Interviewer: A phenylalanine near the end of a helix sits in the middle of this site, on a DUF4180 domain-containing protein. The binder is a helical minibinder of 86 residues.

The target sequence is: MPELVEYHGVPVLVCDASGDTIADVQDALDHLIGAAFTSAEVVAVPSARLDDRFFDLSTGLAGAILQTCANYRLRLVVLGDIGHHLSAGSALSDLVSEANRGRDIWFLSDLDALADRMAPNGDRRPSGRVDRPRDGAHRPG

The starting design is: SPELEAVLAKLRRYPRFSRLMERLARVQRAQAEAGGRGTPEEVARREREMIAIFRQQFALADADPRLHEIWLEYREVRLELARAAQ

Structure prediction before any mutation:
Amino acid sequence: MPELVEYHGVPVLVCDASGDTIADVQDALDHLIGAAFTSAEVVAVPSARLDDRFFDLSTGLAGAILQTCANYRLRLVVLGDIGHHLSAGSALSDLVSEANRGRDIWFLSDLDALADRMAPNGDRRPSGRVDRPRDGAHRPG
Amino acid sequence: SPELEAVLAKLRRYPRFSRLMERLARVQRAQAEAGGRGTPEEVARREREMIAIFRQQFALADADPRLHEIWLEYREVRLELARAAQ
């Protein structure tokens, strides 16, 4: 049964590690968004709950789930080791890096990492990111 | 709170949606009252019932942008109330 916890004033719904695989947008609505909608700002899902197709960006599944979370103002956290999905130069690796610099989705190792990230100084990162004027090129993903 | 009352008044214009909200509240209350003491089958049944309700709420909101907007307002009010209670 998913558990509502609070980290530094932020309510987080933590999904069970076991349960039905989340393999499409309807599953995300059923198991992530519906349960979190009125009670949590963040839904944290163990990576084992996500179909492998989530981590293959060519399937469009990650994008569809992220868009659906954004439509309902929910932040998503994917918990656990995803190293077996990563490979040198993969689009997933680029997504993870960009995502972890933002607020909409984070890929974190565990709940301790999430608690650290939620701490008042937890999102301060010396990433080497360059502030750019508006005339920079942005490419929708 | 006056914000909650105002958004609930808007939601009453959507009787199918409002009935789903009432059903959801009953199931959530029953799950909370069991406190984890119910059998695994009873817990799973309530979860399936909540999911069935969520699916209908999302279907109605996807079909009606005004309802979708009011439902997001309801969410924000609920989160604000929870934050104020801490």
């Amino acid at each position: 049964m998913p558990e509502l916890v609070e980290y530094h004033g932020v309510p987080v719904l933590v999904c069970d590690a076991s349960g039905d695989t989340i393999a499409d947008v309807q599953d995300a609505l059923d198991h992530l968004i519906g349960a979190a909608f009125t009670s949590a700002e963040v839904v944290a899902v163990p990576s084992a709950r996500l179909d492998d197709r989530f981590f293959d960006l060519s399937t469009g599944l990650a994008g569809a789930i992220l868009q659906t979370c954004a439509n309902y103002r929910l932040r998503l956290v994917v918990l656990g080791d995803i190293g077996h999905h990563l490979s040198a130069g993969s689009a997933l690796s680029d997504l993870v890096s960009e995502a972890n610099r933002g607020r909409d989705i984070w890929f974190l190792s565990d709940l301790d990492a999430l608690a650290d990230r939620m701490a008042p100084n937890g999102d301060r990162r010396p990433s080497g990111r360059v502030d750019r004027p508006r005339d920079g090129a942005h490419r929708p993903g | 709170s006056p914000e909650l009352e105002a958004v609930l008044a808007k939601l009453r214009r959507y009787p199918r949606f409002s009935r789903l909200m009432e059903r959801l509240a009953r199931v959530q209350r029953a799950q909370a009252e069991a406190g984890g003491r119910g059998t695994p089958e009873e817990v799973a049944r309530r979860e399936r019932e909540m999911i069935a309700i969520f699916r209908q709420q999302f279907a109605l909101a996807d079909a009606d942008p005004r309802l979708h907007e009011i439902w997001l307002e309801y969410r924000e009010v609920r989160l604000e109330l929870a934050r104020a209670a801490q």

How do the two meet?

Designer: That residue is target Phe37, and the binder's fourth helix lies across it, neighbouring Tyr72 and the loop from Thr38 to Glu41. The binder's third helix runs along the target helix bearing Asp30 and Gly34. All structures and outcomes here are computed rather than measured, so every statement about binding is a prediction from a modelled interface.

Interviewer: Each design is compared with the best so far, the incumbent. What does Phe54 to Leu do in the binder's third helix?

Designer: It ranks far lower than the starting design. Phe54 rests on target Gly34 and Ala35, whose tiny side chains leave the helix surface open. The leucine design has no reliable pose, so I can only infer that a shorter side chain fails to reach that surface.

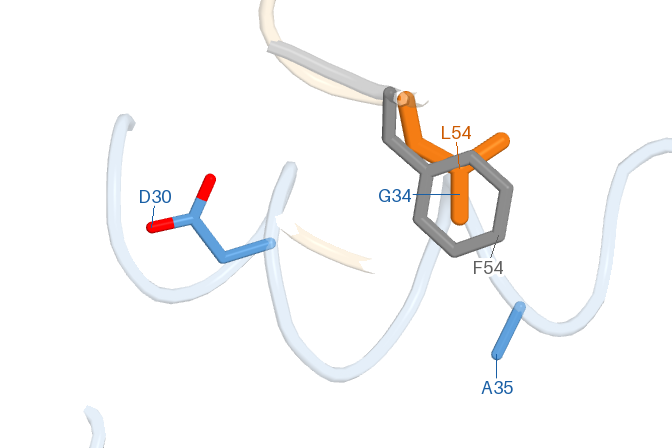
Phe54 to Leu is overlaid on the earlier pose, with the old side chain gray, the new one orange, and target Asp30, Gly34 and Ala35 blue. Dashes in these pictures mark polar contacts in a single prediction; only those that persist from model to model count as bonds in the text.

Interviewer: And Phe54 to Pro?

Designer: The predicted effect is strongly negative. The ring that covers target Gly34 and Ala35 is gone, and the binder cannot be placed with confidence. Proline has little reach and lacks the backbone hydrogen a helix relies on, so it may also distort the third helix.

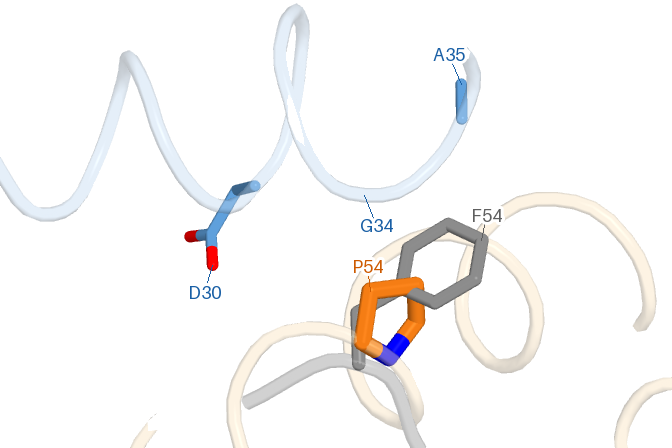
Phe54 to Pro is overlaid on the earlier pose beside target Asp30, Gly34 and Ala35.

Interviewer: What about the next binder residue, Arg55 to His?

Designer: Computed binding goes down sharply. Arg55 lies against target Asp30 and forms a salt bridge with it, whereas histidine yields no dependable pose. Being shorter and mostly uncharged, histidine is probably a poor partner for that carboxylate.

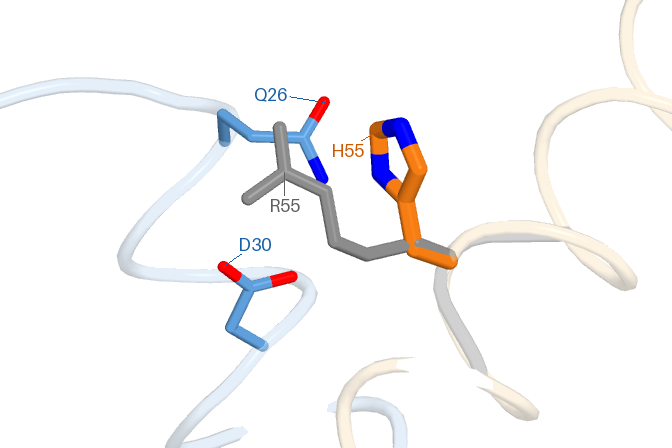
Arg55 to His is overlaid on the earlier pose near target Gln26 and Asp30.

Interviewer: How does Arg55 to Tyr fare?

Designer: It scores far below the incumbent, and its placement is uncertain. Tyrosine is large and can donate a hydrogen bond, but cannot form a salt bridge with target Asp30. That suggests bulk does not substitute for charge here.

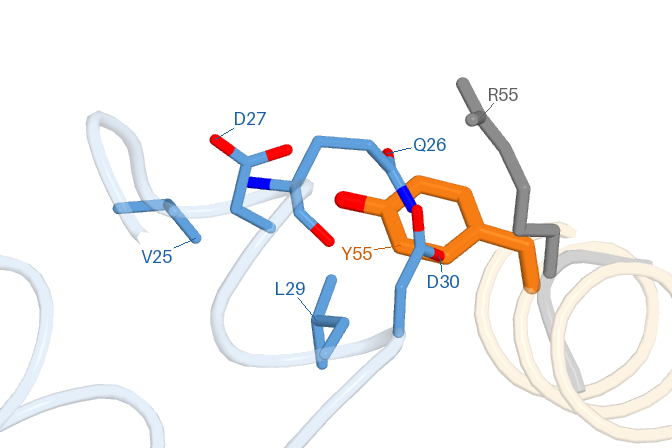
Arg55 to Tyr is overlaid on the earlier pose near target Gln26, Asp27, Leu29 and Asp30.

Interviewer: What happens with Gln28 to Glu, in the binder's second helix?

Designer: This design ranks far higher and becomes the incumbent. Neither glutamine nor glutamate keeps a steady contact with the target, so the contacts do not explain the gain. The edit adds negative charge with little change of shape, and might stabilize an arginine-rich stretch of the binder, but that is conjecture. Glu28 is carried forward.

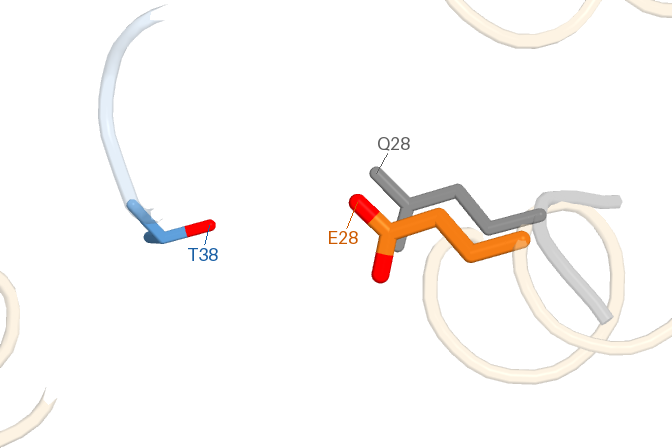
Gln28 to Glu is shown with target Thr38.

Interviewer: In the binder's fourth helix, what about Arg75 to Ile?

Designer: It is predicted to impair binding severely. Arg75 leans on target Phe37 and hydrogen bonds to the backbone of Phe37, Ala40, Tyr72 and Arg73, linking separate stretches of the target. Isoleucine gives no trustworthy pose, plausibly because its short, nonpolar side chain offers those carbonyls nothing.

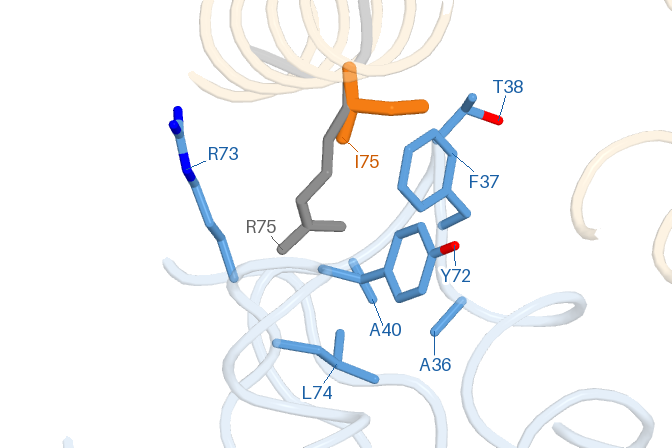
Arg75 to Ile is overlaid on the earlier pose among target Phe37, Ala40, Tyr72 and Arg73.

Interviewer: And Arg83 to Tyr, near the end of that helix?

Designer: Computed binding goes down a long way. The salt bridge to target Glu41 becomes a hydrogen bond and some packing against the same residue. The pose also shifts, and binder Leu79 loses touch with target Ser39. A neutral ring seems unable to hold this end of the helix as the charge pair does.

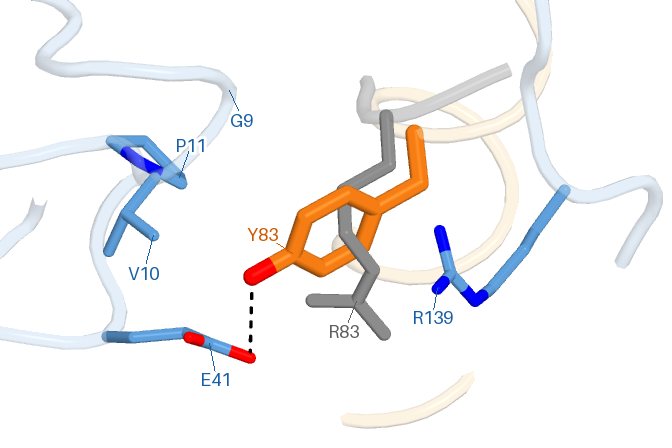
Arg83 to Tyr is shown with target Gly9, Pro11 and Glu41.

Interviewer: What does Arg75 to Lys do?

Designer: It ranks far lower than the incumbent. Lysine still rests on target Phe37, but the hydrogen bonds to the target backbone disappear. Since the positive charge is retained, the likely requirement is arginine's flat guanidinium group, which can reach several carbonyls at once.

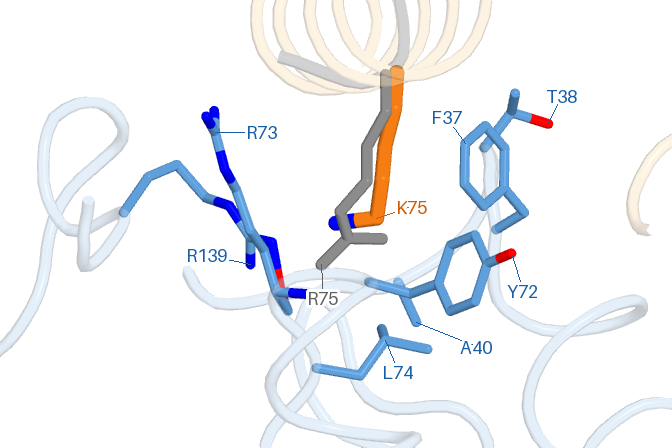
Arg75 to Lys is shown among target Phe37, Ala40, Tyr72 and Arg73.

Interviewer: How about Gln31 to Phe, in the binder's second helix?

Designer: The predicted effect is negative. Both side chains lie against target Met1, and the new design gains a salt bridge elsewhere, between binder Glu76 and target Arg73. These contacts do not account for the decline, and they show that an added salt bridge need not mean a better design.

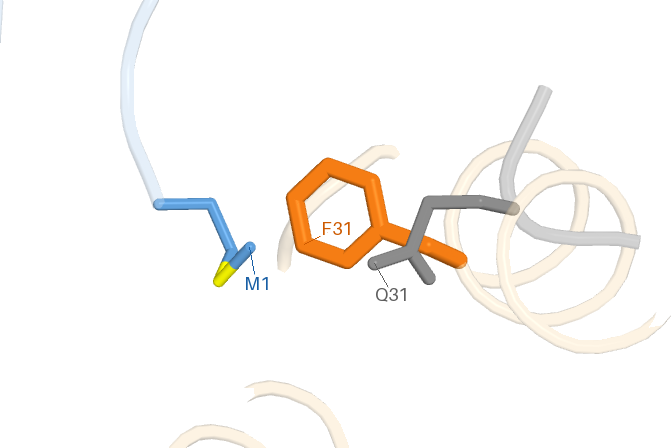
Gln31 to Phe is shown beside target Met1.

Interviewer: Where does Arg75 to Trp land?

Designer: It scores far below the incumbent, with no settled pose. Tryptophan is flat, like the tip of arginine, but it is rigid, uncharged and limited as a hydrogen bond donor. It presumably cannot reproduce the backbone bonds around target Phe37, in keeping with isoleucine and lysine.

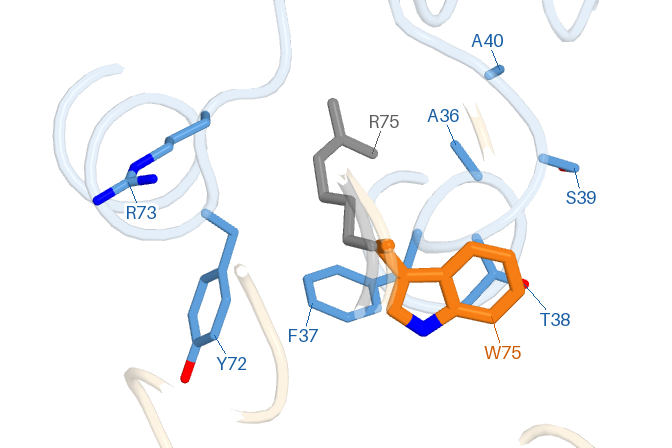
Arg75 to Trp is overlaid on the earlier pose among target Phe37, Ala40, Tyr72 and Arg73.

Interviewer: What about Gly36 to Asp, in a binder loop?

Designer: That edit is predicted to impair binding greatly. Glycine only grazes target Met1, and aspartate has no lasting target contact, so the interface says little about why. The loop may need a backbone conformation that glycine adopts more easily.

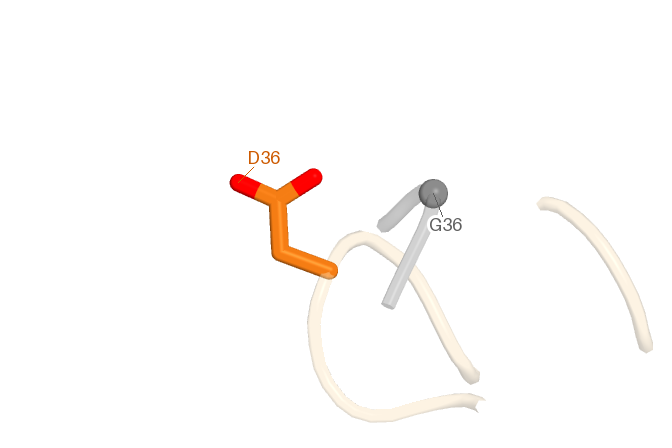
Gly36 to Asp is shown with the old binder overlaid on the new pose and no target residue close enough to draw.

Interviewer: And Leu79 to Arg, in the binder's fourth helix?

Designer: The design ranks much lower. Leu79 fits against target Ser39 and Ala40, and with arginine there is no convincing pose. My inference is that this patch of small residues suits a medium-sized nonpolar side chain better than a long, charged one.

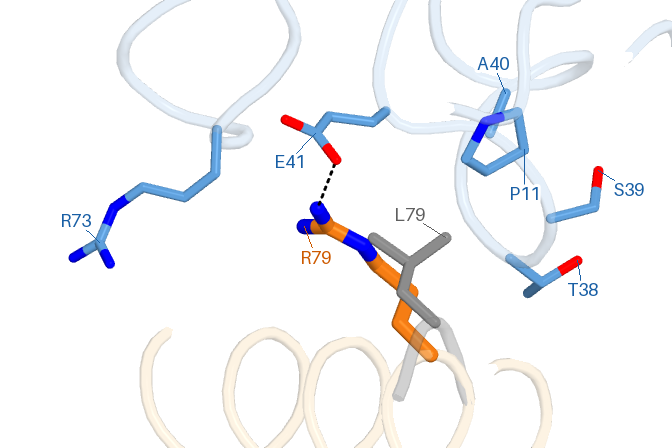
Leu79 to Arg is shown with target Pro11, Ser39, Ala40 and Glu41.

Interviewer: What comes of Arg55 to Ser?

Designer: Computed binding goes down steeply. The salt bridge to target Asp30 is lost and the binder takes a different pose, with serine touching target Gly102 and hydrogen bonding to the backbone of Arg103 and Asp104. Together with histidine and tyrosine, this suggests that the charge pair helps locate the binder on its site.

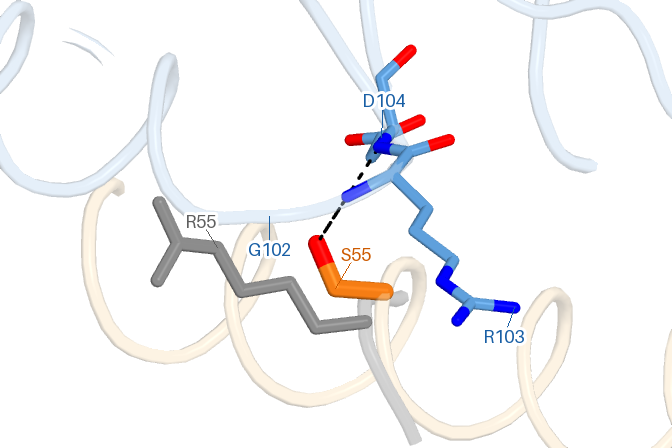
Arg55 to Ser is shown with the old binder overlaid on the new pose, near target Gly102, Arg103 and Asp104.

Interviewer: How does Phe54 to Arg fare?

Designer: It is predicted to improve binding, and the design with both Glu28 and Arg54 becomes the incumbent. Phenylalanine covers target Gly34 and Ala35. Arginine gives up Ala35, but stays against Gly34 and adds a hydrogen bond to its backbone, which glycine leaves accessible. Arginine probably supplies the reach that leucine and proline lack, plus a polar tip that can use the exposed carbonyl.

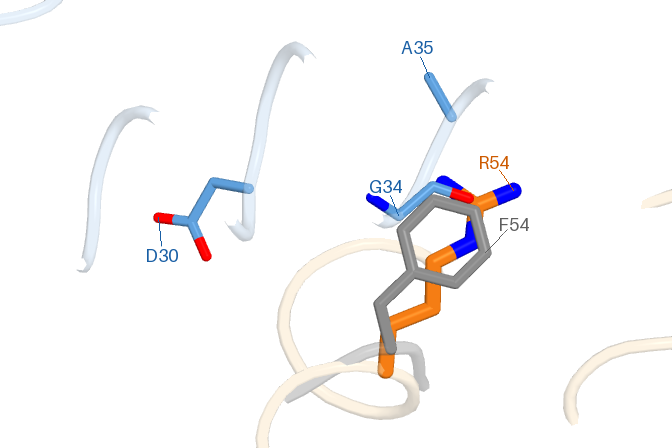
Phe54 to Arg is shown with target Asp30, Gly34 and Ala35.

Interviewer: What about Leu72 to Lys, in the binder's fourth helix?

Designer: The predicted effect is heavily negative. Binder Leu72 nestles against target Phe37, Tyr72 and Arg73, while the lysine design cannot be placed reliably. Lysine would bring a charge onto an aromatic patch and next to a positive arginine, and either could be costly.

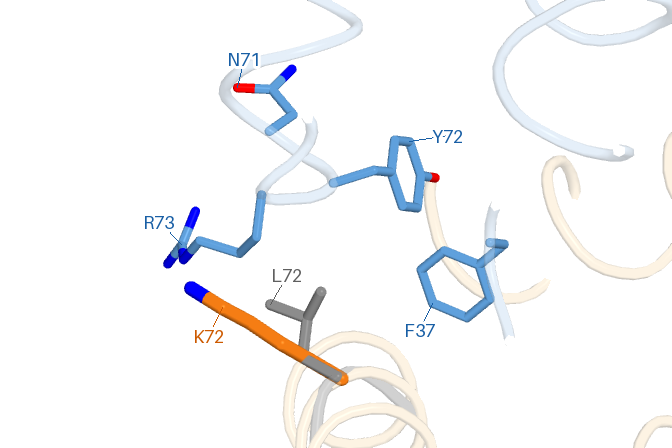
Leu72 to Lys is overlaid on the earlier pose among target Phe37, Asn71, Tyr72 and Arg73.

Interviewer: And Arg78 to Met, along the same helix?

Designer: It scores far below the incumbent and leaves the pose in doubt. Arg78 merely brushes target Thr38, which hardly explains so large a loss. Its charge or its interactions within the binder may matter.

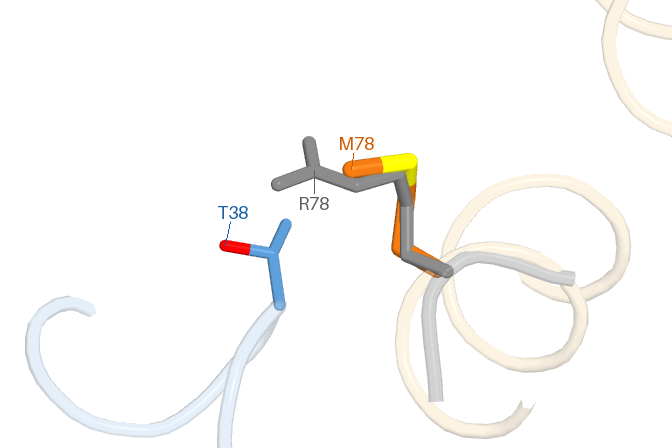
Arg78 to Met is overlaid on the earlier pose beside target Thr38.

Interviewer: What does Met50 to Lys do, in the binder's third helix?

Designer: Computed binding goes down markedly. Met50 has no persistent contact with the target, yet lysine there gives no credible pose. The contacts are silent on the cause, though methionine may help the binder's helices pack together in a way that a charge disrupts.

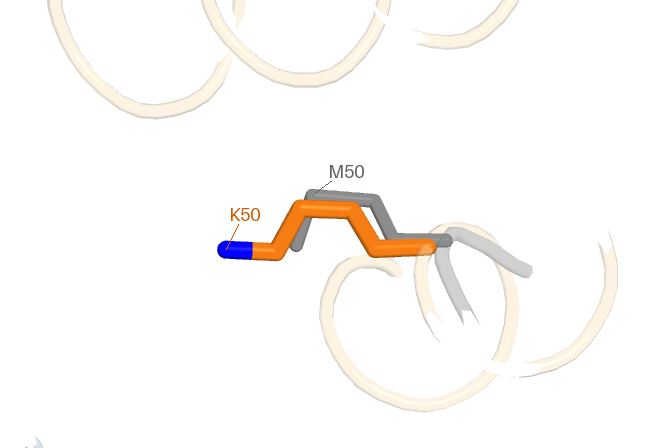
Met50 to Lys is shown with no target residue close enough to draw.

Interviewer: How about Leu79 to Val?

Designer: It ranks far lower than the incumbent. Leucine's contacts with target Ser39 and Ala40 give way to valine touching Pro11, while binder Gln86 picks up target Glu6. Valine is shorter and branches close to the backbone, so it probably fits the loop poorly. Taken with the arginine result, shape seems to matter as well as nonpolar character.

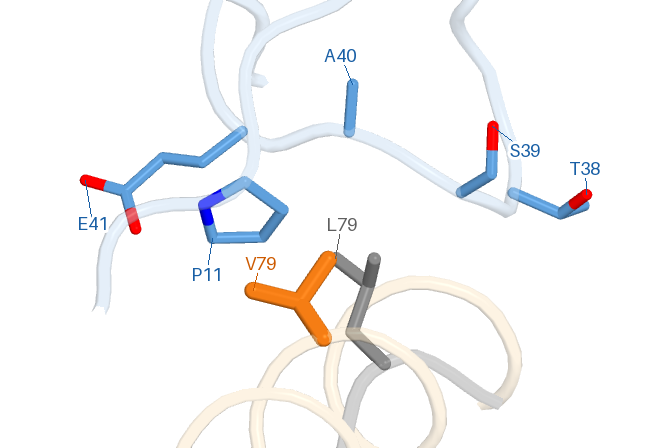
Leu79 to Val is shown with target Pro11, Ser39, Ala40 and Glu41.

Interviewer: Which design comes out best overall?

Designer: The one carrying Gln28 to Glu and Phe54 to Arg. It ranks far higher than the start, and its interface is predicted with confidence.

Its sequence is: SPELEAVLAKLRRYPRFSRLMERLARVERAQAEAGGRGTPEEVARREREMIAIRRQQFALADADPRLHEIWLEYREVRLELARAAQ

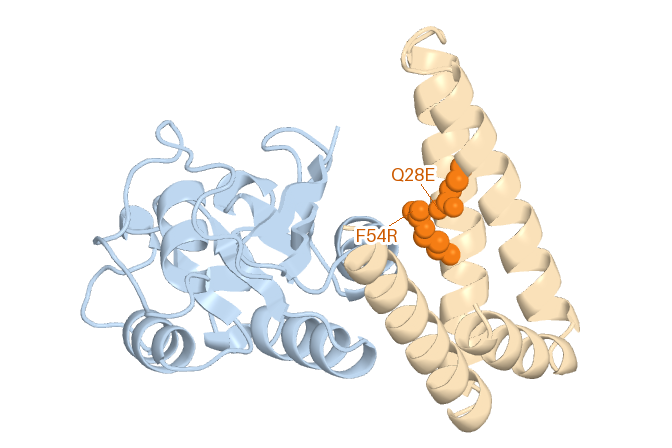
The whole final complex shows the target in pale blue and the binder in pale orange, with the edited side chains Glu28 and Arg54 as orange spheres.

Interviewer: So what does this target want from a binder?

Designer: The predictions favor a nonpolar centre with well-placed arginines around it. Binder Phe58, Trp71 and Leu72 cover the patch formed by target Phe37 and Tyr72, with binder Ile51 and Tyr74 packing nearby and Asp62 and His68 adding hydrogen bonds. Of those binder residues, only Leu72 is probed by an edit, so the case for the others rests on the modelled structure.

The favored arginines do two jobs. Arg55 and Arg83 pair with target Asp30 and Glu41, while Arg54 and Arg75 hydrogen bond to the target backbone, at Gly34 and around Phe37 respectively. Leucine is preferred at binder position 79, against target Ser39 and Ala40. The predictions also favor Glu28, Gln31, Gly36, Met50 and Arg78 in the binder, for reasons the contacts leave open.

They weigh against short side chains at position 54, loss of the positive charge at 55 or 83, a positive charge at 72 or 79, and shortening 79 to valine. At position 75, even a substitute as similar as lysine is predicted to impair binding greatly.